Nanobody design against a bacterial CoA-binding domain-containing protein

The binder covers a surface of this bacterial CoA-binding domain-containing protein made up of a helix near the N-terminus and neighbouring helical and loop segments from farther along the chain. The patch mixes hydrophobic side chains with polar and charged ones. All structures and outcomes here are computed predictions, with no measured affinities behind them.

Target sequence: MAKIDTLVQDFLAQEKIAVVGVSDNRETGCNLAYRKFKESGYAISAVNPRLTSFEGDPCYPDLKSVPEKPDAVFILTNPKISEEIVQQCVDLGIQRVWMHCLMGTKPGLAASMTSVSPEAVRMCRENGIEVIPGTCPNQFLKPDFGHTLMRGMFRTFGFLKVN

Starting nanobody (VHH), 123 residues: QVQLVETGGGLVQAGGSLRLSCAASGSTLDYLIMGWFRQAPGKEREFVATIRLYNGRTYYADSVKGRFTISRDNGKNMVYLQMHSLKPEDTAIYYCAAGVGRLTSSEALYDYWGQGTQVTVSS

Folding the sequences together gives this model.
Amino acid sequence: MAKIDTLVQDFLAQEKIAVVGVSDNRETGCNLAYRKFKESGYAISAVNPRLTSFEGDPCYPDLKSVPEKPDAVFILTNPKISEEIVQQCVDLGIQRVWMHCLMGTKPGLAASMTSVSPEAVRMCRENGIEVIPGTCPNQFLKPDFGHTLMRGMFRTFGFLKVN
Amino acid sequence: QVQLVETGGGLVQAGGSLRLSCAASGSTLDYLIMGWFRQAPGKEREFVATIRLYNGRTYYADSVKGRFTISRDNGKNMVYLQMHSLKPEDTAIYYCAAGVGRLTSSEALYDYWGQGTQVTVSS
Repeated sequence: MAKIDTLVQDFLAQEKIAVVGVSDNRETGCNLAYRKFKESGYAISAVNPRLTSFEGDPCYPDLKSVPEKPDAVFILTNPKISEEIVQQCVDLGIQRVWMHCLMGTKPGLAASMTSVSPEAVRMCRENGIEVIPGTCPNQFLKPDFGHTLMRGMFRTFGFLKVN
Repeated sequence: QVQLVETGGGLVQAGGSLRLSCAASGSTLDYLIMGWFRQAPGKEREFVATIRLYNGRTYYADSVKGRFTISRDNGKNMVYLQMHSLKPEDTAIYYCAAGVGRLTSSEALYDYWGQGTQVTVSS
């Protein structure tokens, strides 16, 4: 059993998920993740300090503003913002964090396309937060054929390895 | 993806017991929620029970709570529905269903379905 699968299984077993980084001015991977979680029945909360609504749902400026404390947080932002969001998770006692990276769990390989900060990962681990340091929910949550193949390739090349 | 095969249906007297089994095949079975739905003659299909394979969390319809137990054997890729204190109104085709996502009674979130197995409870 690969460590990434244990982390993802635990994350996907939760009920309340906050999705940080949604955008109303362009289509983003965060928006796709938001919709994937919503269609999968999760109680989702959109978070972006510049929005009050997202796709007909309330959008909150930060995690403390979400009416019910999330069980888990998905982050698709730049890595410096991920550090700030993880600090909020620490302050609120949120125990599960997923930072997105299109290219799997290898840090630095796709810096312009990653939310993963080594400092944010360290903060999670030092504070007892279970962290998924990369990859994309579309490889795990109702994946299409292409994402299923992509996950298989990422496993083979070590792009889903978690230390 | 996921294929589901139900077994264990049959005829049983009221007050009796029966165990249904659902064999699951495919990859990523540990991400699944799996459940049982049933359809009585002339009625719409209704939720019975569901389980999350990862942690064993369960949820039951009120009509079966205390009489039915859903369980898992991840080593054998099996989910079971143990039925006790059966009543004539439990007569139905029982379907095993699987999905990925939140643990739910909502039929719409289950993407994979078995062929069904008949349970008949005589008085």

Residues are numbered sequentially along each chain, not by an antibody scheme. Each step makes one swap in the running best, initially the starting nanobody, and is compared with it.

Step 1. The binder takes phenylalanine in place of Leu109, a CDR3 residue that rests against the target's Ser40. Predicted affinity is lower, and leucine stays. The variant cannot be placed on the target with confidence, so its contacts are unknown. A rigid aromatic ring may fit this spot less easily than leucine does.

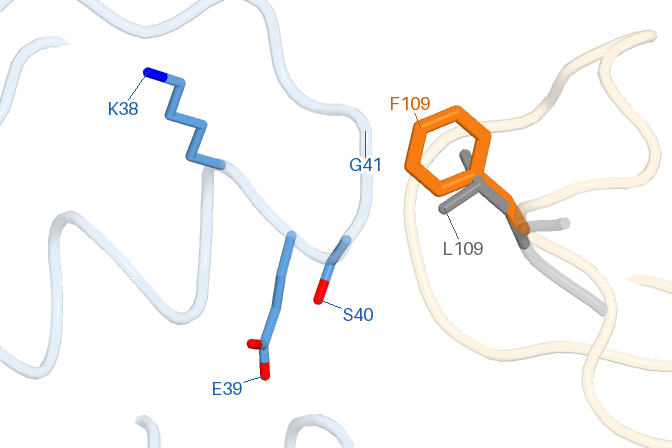
Phenylalanine in place of Leu109 near the target's Lys38, Glu39, Ser40 and Gly41, with the old side chain gray, the new one orange and target residues blue. These views use one predicted model apiece and draw its polar contacts as dashes; some don't hold up in repeat predictions, and the text doesn't count them.

Step 2. In CDR1, asparagine goes in place of Thr28, which has no lasting contact with the target. The swap is expected to help, and it joins the running best. Asn28 forms a hydrogen bond to the target's Arg151. Its amide extends farther than threonine's hydroxyl, which probably brings an acceptor within reach of the arginine.

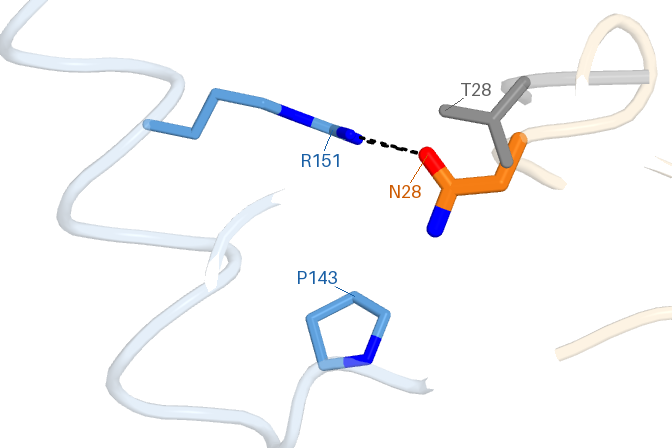
Asparagine in place of Thr28, with the target's Pro143 and Arg151.

Step 3. Phenylalanine is tried in place of Tyr31, a CDR1 residue that hydrogen-bonds to the target's Asp5 and packs against Val8, Gln9, Leu12 and Phe140. The result is a large predicted loss, so tyrosine remains. No reliable pose emerges. Since the swap removes only the hydroxyl, the bond to Asp5 is likely to matter.

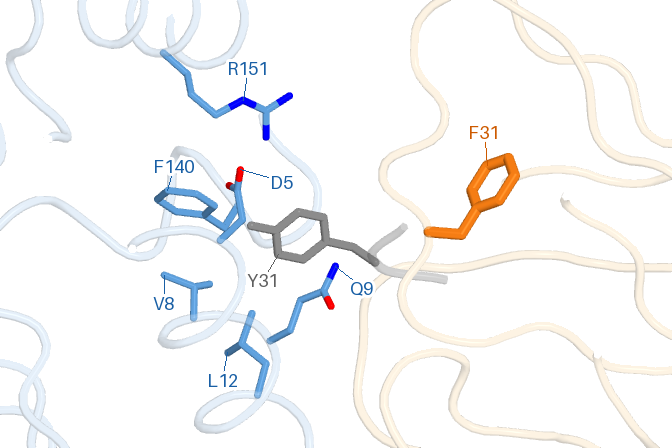
Phenylalanine in place of Tyr31, among the target's Asp5, Val8, Gln9, Leu12 and Phe140.

Step 4. The same CDR1 site receives arginine in place of Tyr31, whose ring lies on the target's Val8, Leu12 and Phe140. This variant is far inferior by the score and is dropped. Its position on the target is uncertain. Arginine could in principle pair with Asp5, but a flexible, charged chain is probably a poor substitute for a ring on this hydrophobic patch.

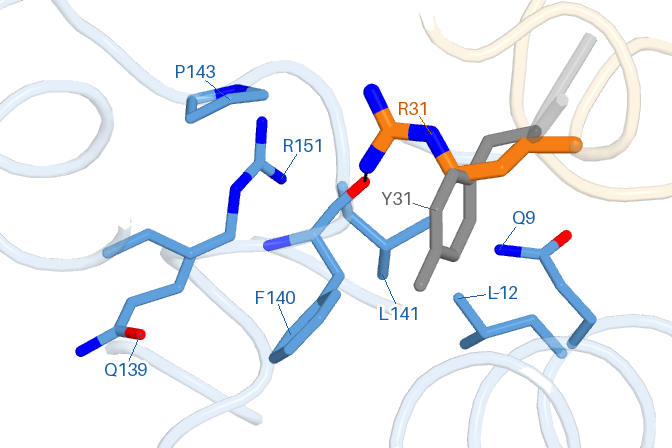
Arginine in place of Tyr31, with the target's Gln9, Leu12, Phe140 and Arg151.

Step 5. CDR3 gets aspartate in place of Gly101, which only grazes the target's Leu12, Ser40, Tyr42 and Leu141. The swap is expected to hurt badly, and glycine is retained. The complex has no dependable geometry. One plausible cause is the cost of stripping water from a carboxylate among largely nonpolar neighbours.

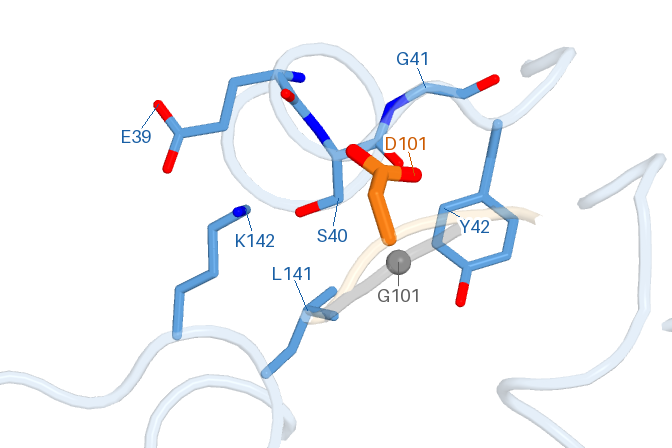
Aspartate in place of Gly101, laid onto the earlier design's pose near the target's Ser40, Tyr42, Leu141 and Lys142.

Step 6. Isoleucine goes in place of Arg52, a CDR2 residue lying against the target's Ala13. Predicted affinity falls sharply, and the running best is unchanged. No trustworthy placement is found. In the starting design this arginine also hydrogen-bonds to the target backbone at Leu12, so its length and polar tip may both be useful.

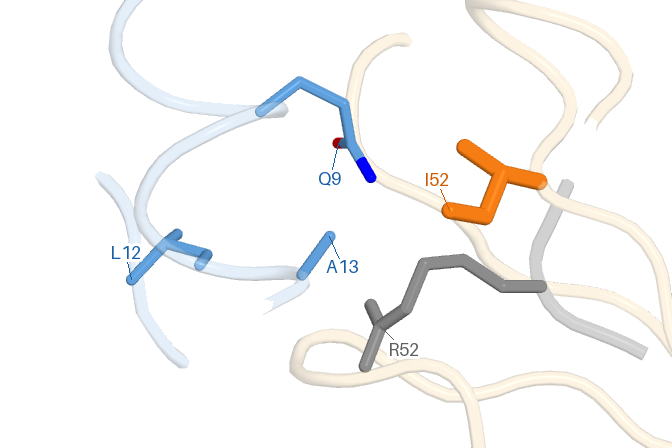
Isoleucine in place of Arg52, beside the target's Gln9, Leu12 and Ala13.

Step 7. Nearby in CDR2, the swap is isoleucine in place of Tyr54, which packs on the target's Gln9 and Asp10. A large predicted loss follows, and tyrosine is kept. The model leaves the binding arrangement unresolved. A flat ring with a polar edge may cover this polar part of the helix better than a short, branched hydrocarbon.

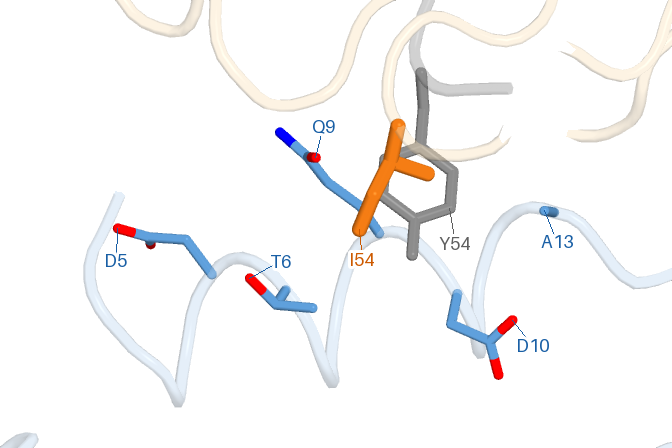
Isoleucine in place of Tyr54, near the target's Gln9, Asp10 and Ala13.

Step 8. The binder takes leucine in place of Gly101, the CDR3 residue in faint contact with the target's Leu12, Ser40, Tyr42 and Leu141. This brings a large predicted gain and becomes the running best. Leu101 packs against the target's Gln9, Leu12 and Ala13, probably burying helix surface that glycine leaves uncovered.

The surrounding interface adjusts too. The binder's Asn28 gains a hydrogen bond to the backbone of Phe140 and packs on Pro143, while its Arg52 bonds to the backbone of Ala13. Its Tyr54 leaves Asp10, and the backbone hydrogen bonds from its Val100 to Lys142 and its Arg102 to Ser40 disappear. The gain may therefore reflect a reseating of the binder as well as the new packing.

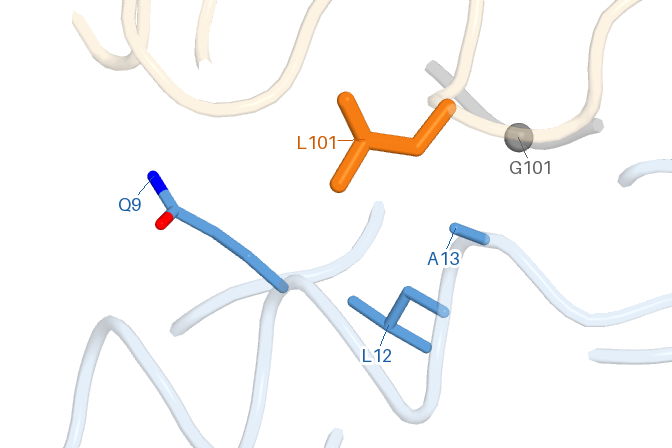
Leucine in place of Gly101 by the target's Gln9, Leu12 and Ala13, with the old binder laid onto the new pose.

Step 9. Threonine returns in place of Asn28, which now hydrogen-bonds to the target's Arg151 and Phe140 backbone and packs on Pro143. The reversal is far inferior by the score, so asparagine stays. Confidence in the pose is lost. Together with step 2, this suggests that the amide's reach is valuable with either glycine or leucine at binder position 101.

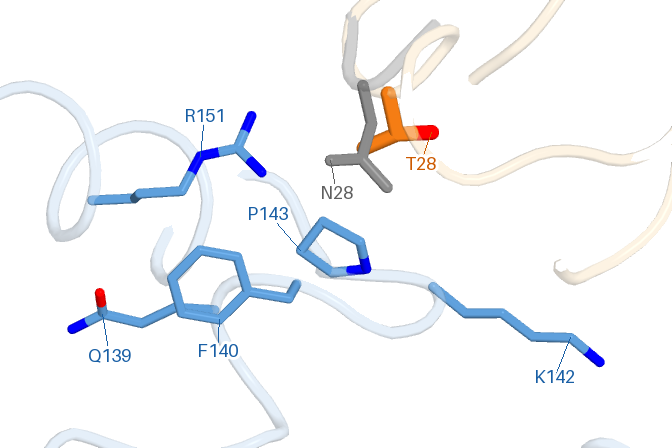
Threonine in place of Asn28, with the target's Phe140, Pro143 and Arg151.

Step 10. CDR1 receives threonine in place of Asp30, whose backbone hydrogen-bonds to the target's Gln9. Predicted affinity is much lower, and the swap is discarded. There is no well-defined complex to inspect. The contacts do not explain the loss, since threonine has the same backbone groups, though its branched side chain might change the loop's shape.

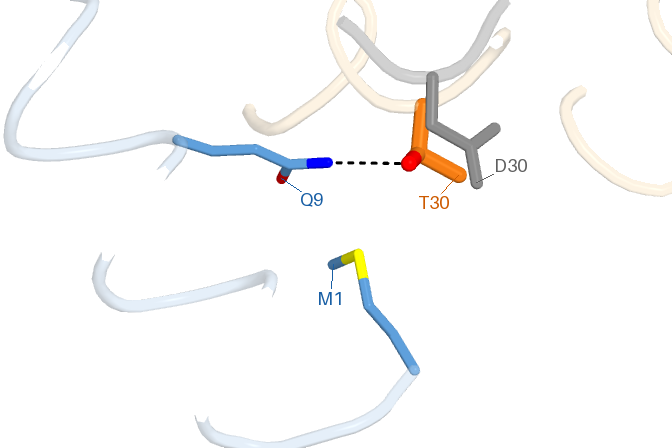
Threonine in place of Asp30, near the target's Met1 and Gln9.

Step 11. Tyrosine is put in place of Arg102 in CDR3. The arginine forms a salt bridge with the target's Glu15, packs on Glu15 and Tyr42, and hydrogen-bonds to the backbone of Gly41. The change is expected to hurt greatly and is not kept. The variant finds no convincing pose. Tyrosine offers bulk and a hydroxyl, but probably cannot make up for the missing charge opposite Glu15.

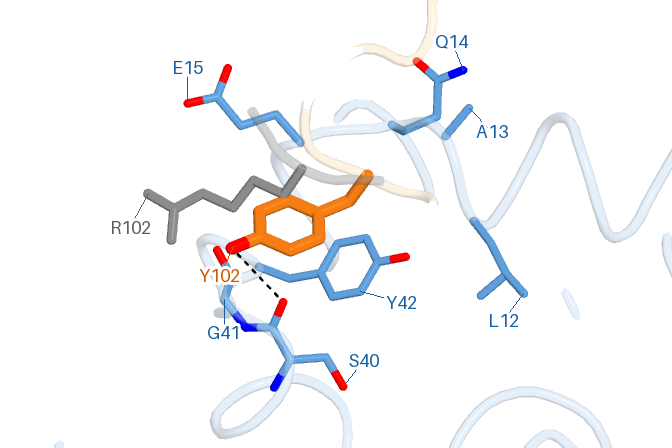
Tyrosine in place of Arg102, by the target's Glu15, Gly41 and Tyr42.

Step 12. Isoleucine is tried in place of Tyr31, which bonds to the target's Asp5 and packs against Asp5, Val8, Gln9, Leu12 and Phe140. The predicted loss is large, leaving the running best as it is. How this variant would sit is unclear. Hydrophobicity alone appears insufficient, as isoleucine supplies neither the ring nor the hydroxyl.

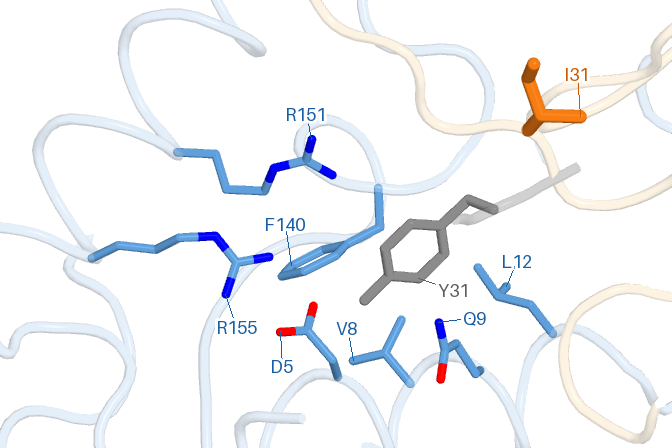
Isoleucine in place of Tyr31, laid onto the earlier design's pose among the target's Asp5, Val8, Gln9, Leu12 and Phe140.

Step 13. The swap is tryptophan in place of Tyr31, with the same hydrogen bond to Asp5 and the same packing at stake. Predicted affinity drops steeply, and tyrosine is retained. Trp31 packs on the same target residues but makes no hydrogen bond to Asp5, and the binder's Asn28 loses its contacts with Phe140 and Pro143. The larger ring may nudge CDR1 aside. All the replacements tried here suggest that the site needs tyrosine's ring size and hydroxyl together.

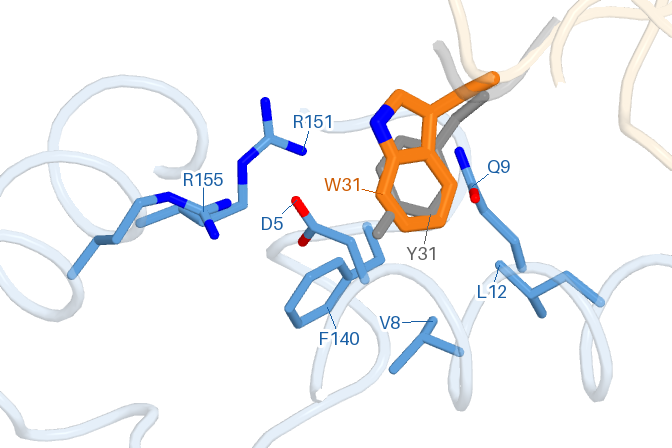
Tryptophan in place of Tyr31, with the target's Asp5, Val8, Gln9, Leu12 and Phe140.

Step 14. In CDR3, serine goes in place of Val100, which packs on the target's Leu141 and Lys142. Predicted affinity is about the same, and the running best keeps valine. Ser100 just brushes the target's Ser40, Leu141 and Lys142. Giving up the packing costs little, which implies that this contact is a minor one.

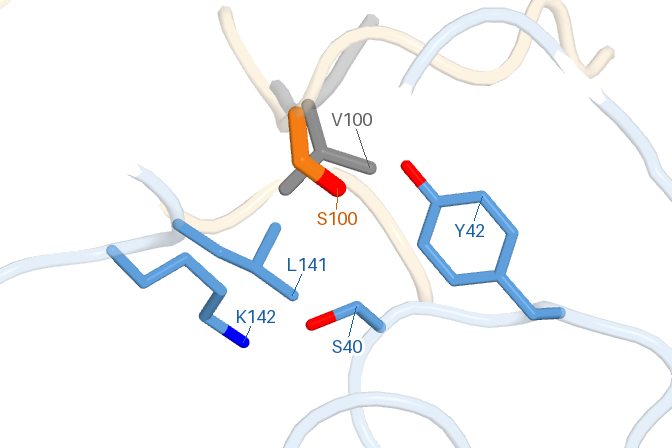
Serine in place of Val100, near the target's Ser40, Leu141 and Lys142.

Step 15. Phenylalanine is put in place of Leu101, the CDR3 residue packed against the target's Gln9, Leu12 and Ala13. The variant is far inferior by the score, so leucine stays. Phe101 keeps Gln9 and Leu12, leaves Ala13, and reaches Val8, Phe140 and Leu141. The binder's Tyr31 gains a hydrogen bond to Arg155, and its Arg102 packs on Ala13. However, its Tyr31 loses Val8, and the hydrogen bonds from its Asn28 to Phe140 and its Asp30 to Gln9 break. The ring seems to intrude on the patch that CDR1 uses, so broader contact comes at a neighbour's expense.

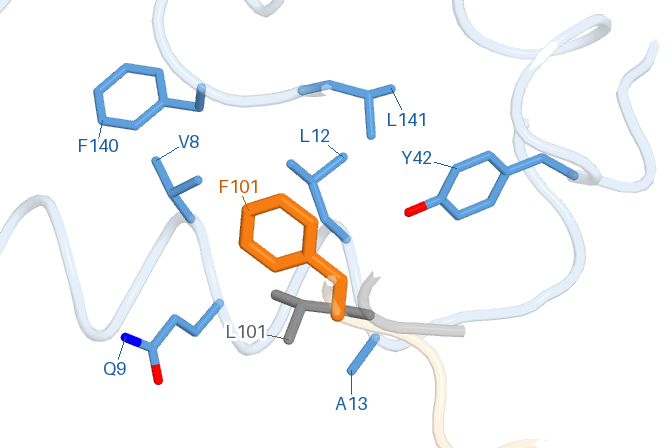
Phenylalanine in place of Leu101, among the target's Val8, Gln9, Leu12, Phe140 and Leu141.

Step 16. The binder takes asparagine in place of Arg102, the CDR3 partner of the target's Glu15, Gly41 and Tyr42. This is a large predicted loss, and arginine remains. The pose is too uncertain to interpret. Asparagine can donate hydrogen bonds, but it is short and, like tyrosine in step 11, neutral, which again points to the salt bridge.

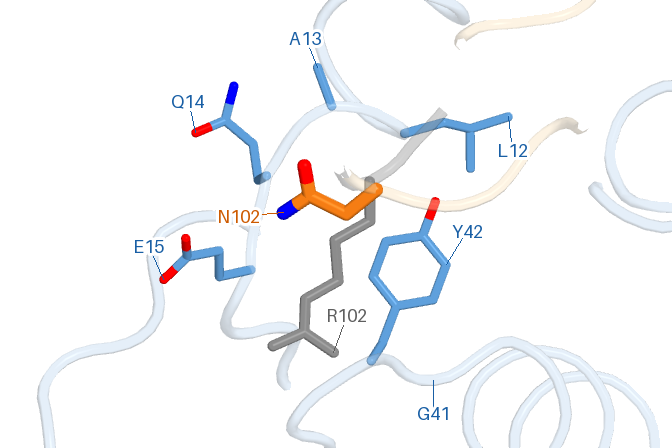
Asparagine in place of Arg102, by the target's Glu15, Gly41 and Tyr42.

Step 17. CDR2 gets tryptophan in place of Arg52, which now packs on the target's Ala13 and hydrogen-bonds to its backbone. The swap is expected to hurt considerably and is left out. No credible placement results. As with isoleucine, a mostly hydrophobic side chain seems unable to stand in for a flexible one that reaches the backbone with a polar tip.

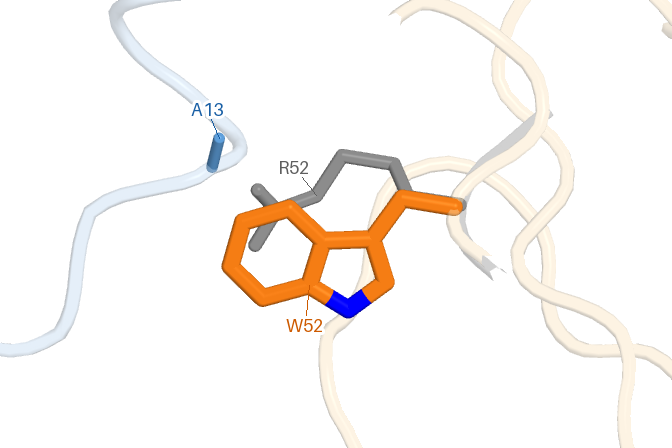
Tryptophan in place of Arg52, laid onto the earlier design's pose beside the target's Ala13.

The best design overall comes from step 8 and carries asparagine in place of Thr28 and leucine in place of Gly101. Its predicted affinity is far higher than that of the starting nanobody, and its modelled interface is moderately confident.

Final sequence: QVQLVETGGGLVQAGGSLRLSCAASGSNLDYLIMGWFRQAPGKEREFVATIRLYNGRTYYADSVKGRFTISRDNGKNMVYLQMHSLKPEDTAIYYCAAGVLRLTSSEALYDYWGQGTQVTVSS

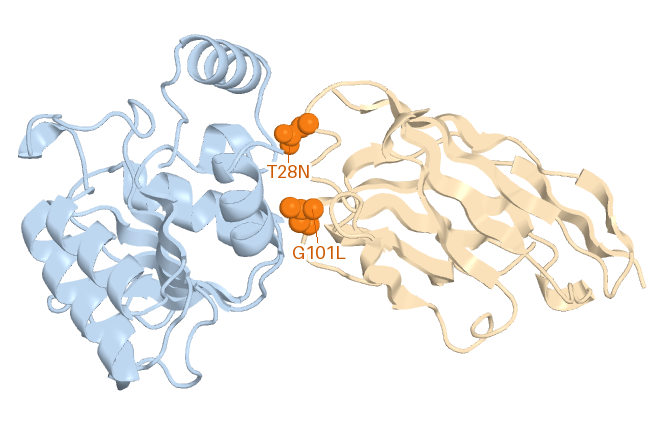
The whole final complex, with the target pale blue, the binder pale orange and the side chains that differ from the start as orange spheres.

Against this target, the predictions favor close-fitting coverage of the helix from Asp5 to Ala13, flanked by polar anchors. Binder position 31 calls for tyrosine, with its ring on the target's Val8, Leu12 and Phe140 and its hydroxyl toward Asp5. Position 101 does best with a medium-sized aliphatic side chain, leucine, against Gln9, Leu12 and Ala13. On the flanks, the favored binder residues are Asn28 facing Arg151 and the Phe140 backbone, Arg102 facing Glu15, and Arg52 reaching the Ala13 backbone.

The binder's Asp30, Tyr54 and Leu109 are each preferred to the single alternative tried, while position 100 tolerates serine. Its Asp111 forms a salt bridge with the target's Lys142, but that contribution is untested. The predictions argue against negative charge or an aromatic ring at binder position 101, against removing the hydroxyl or enlarging the ring at 31, and against neutral replacements for the arginines at 52 and 102.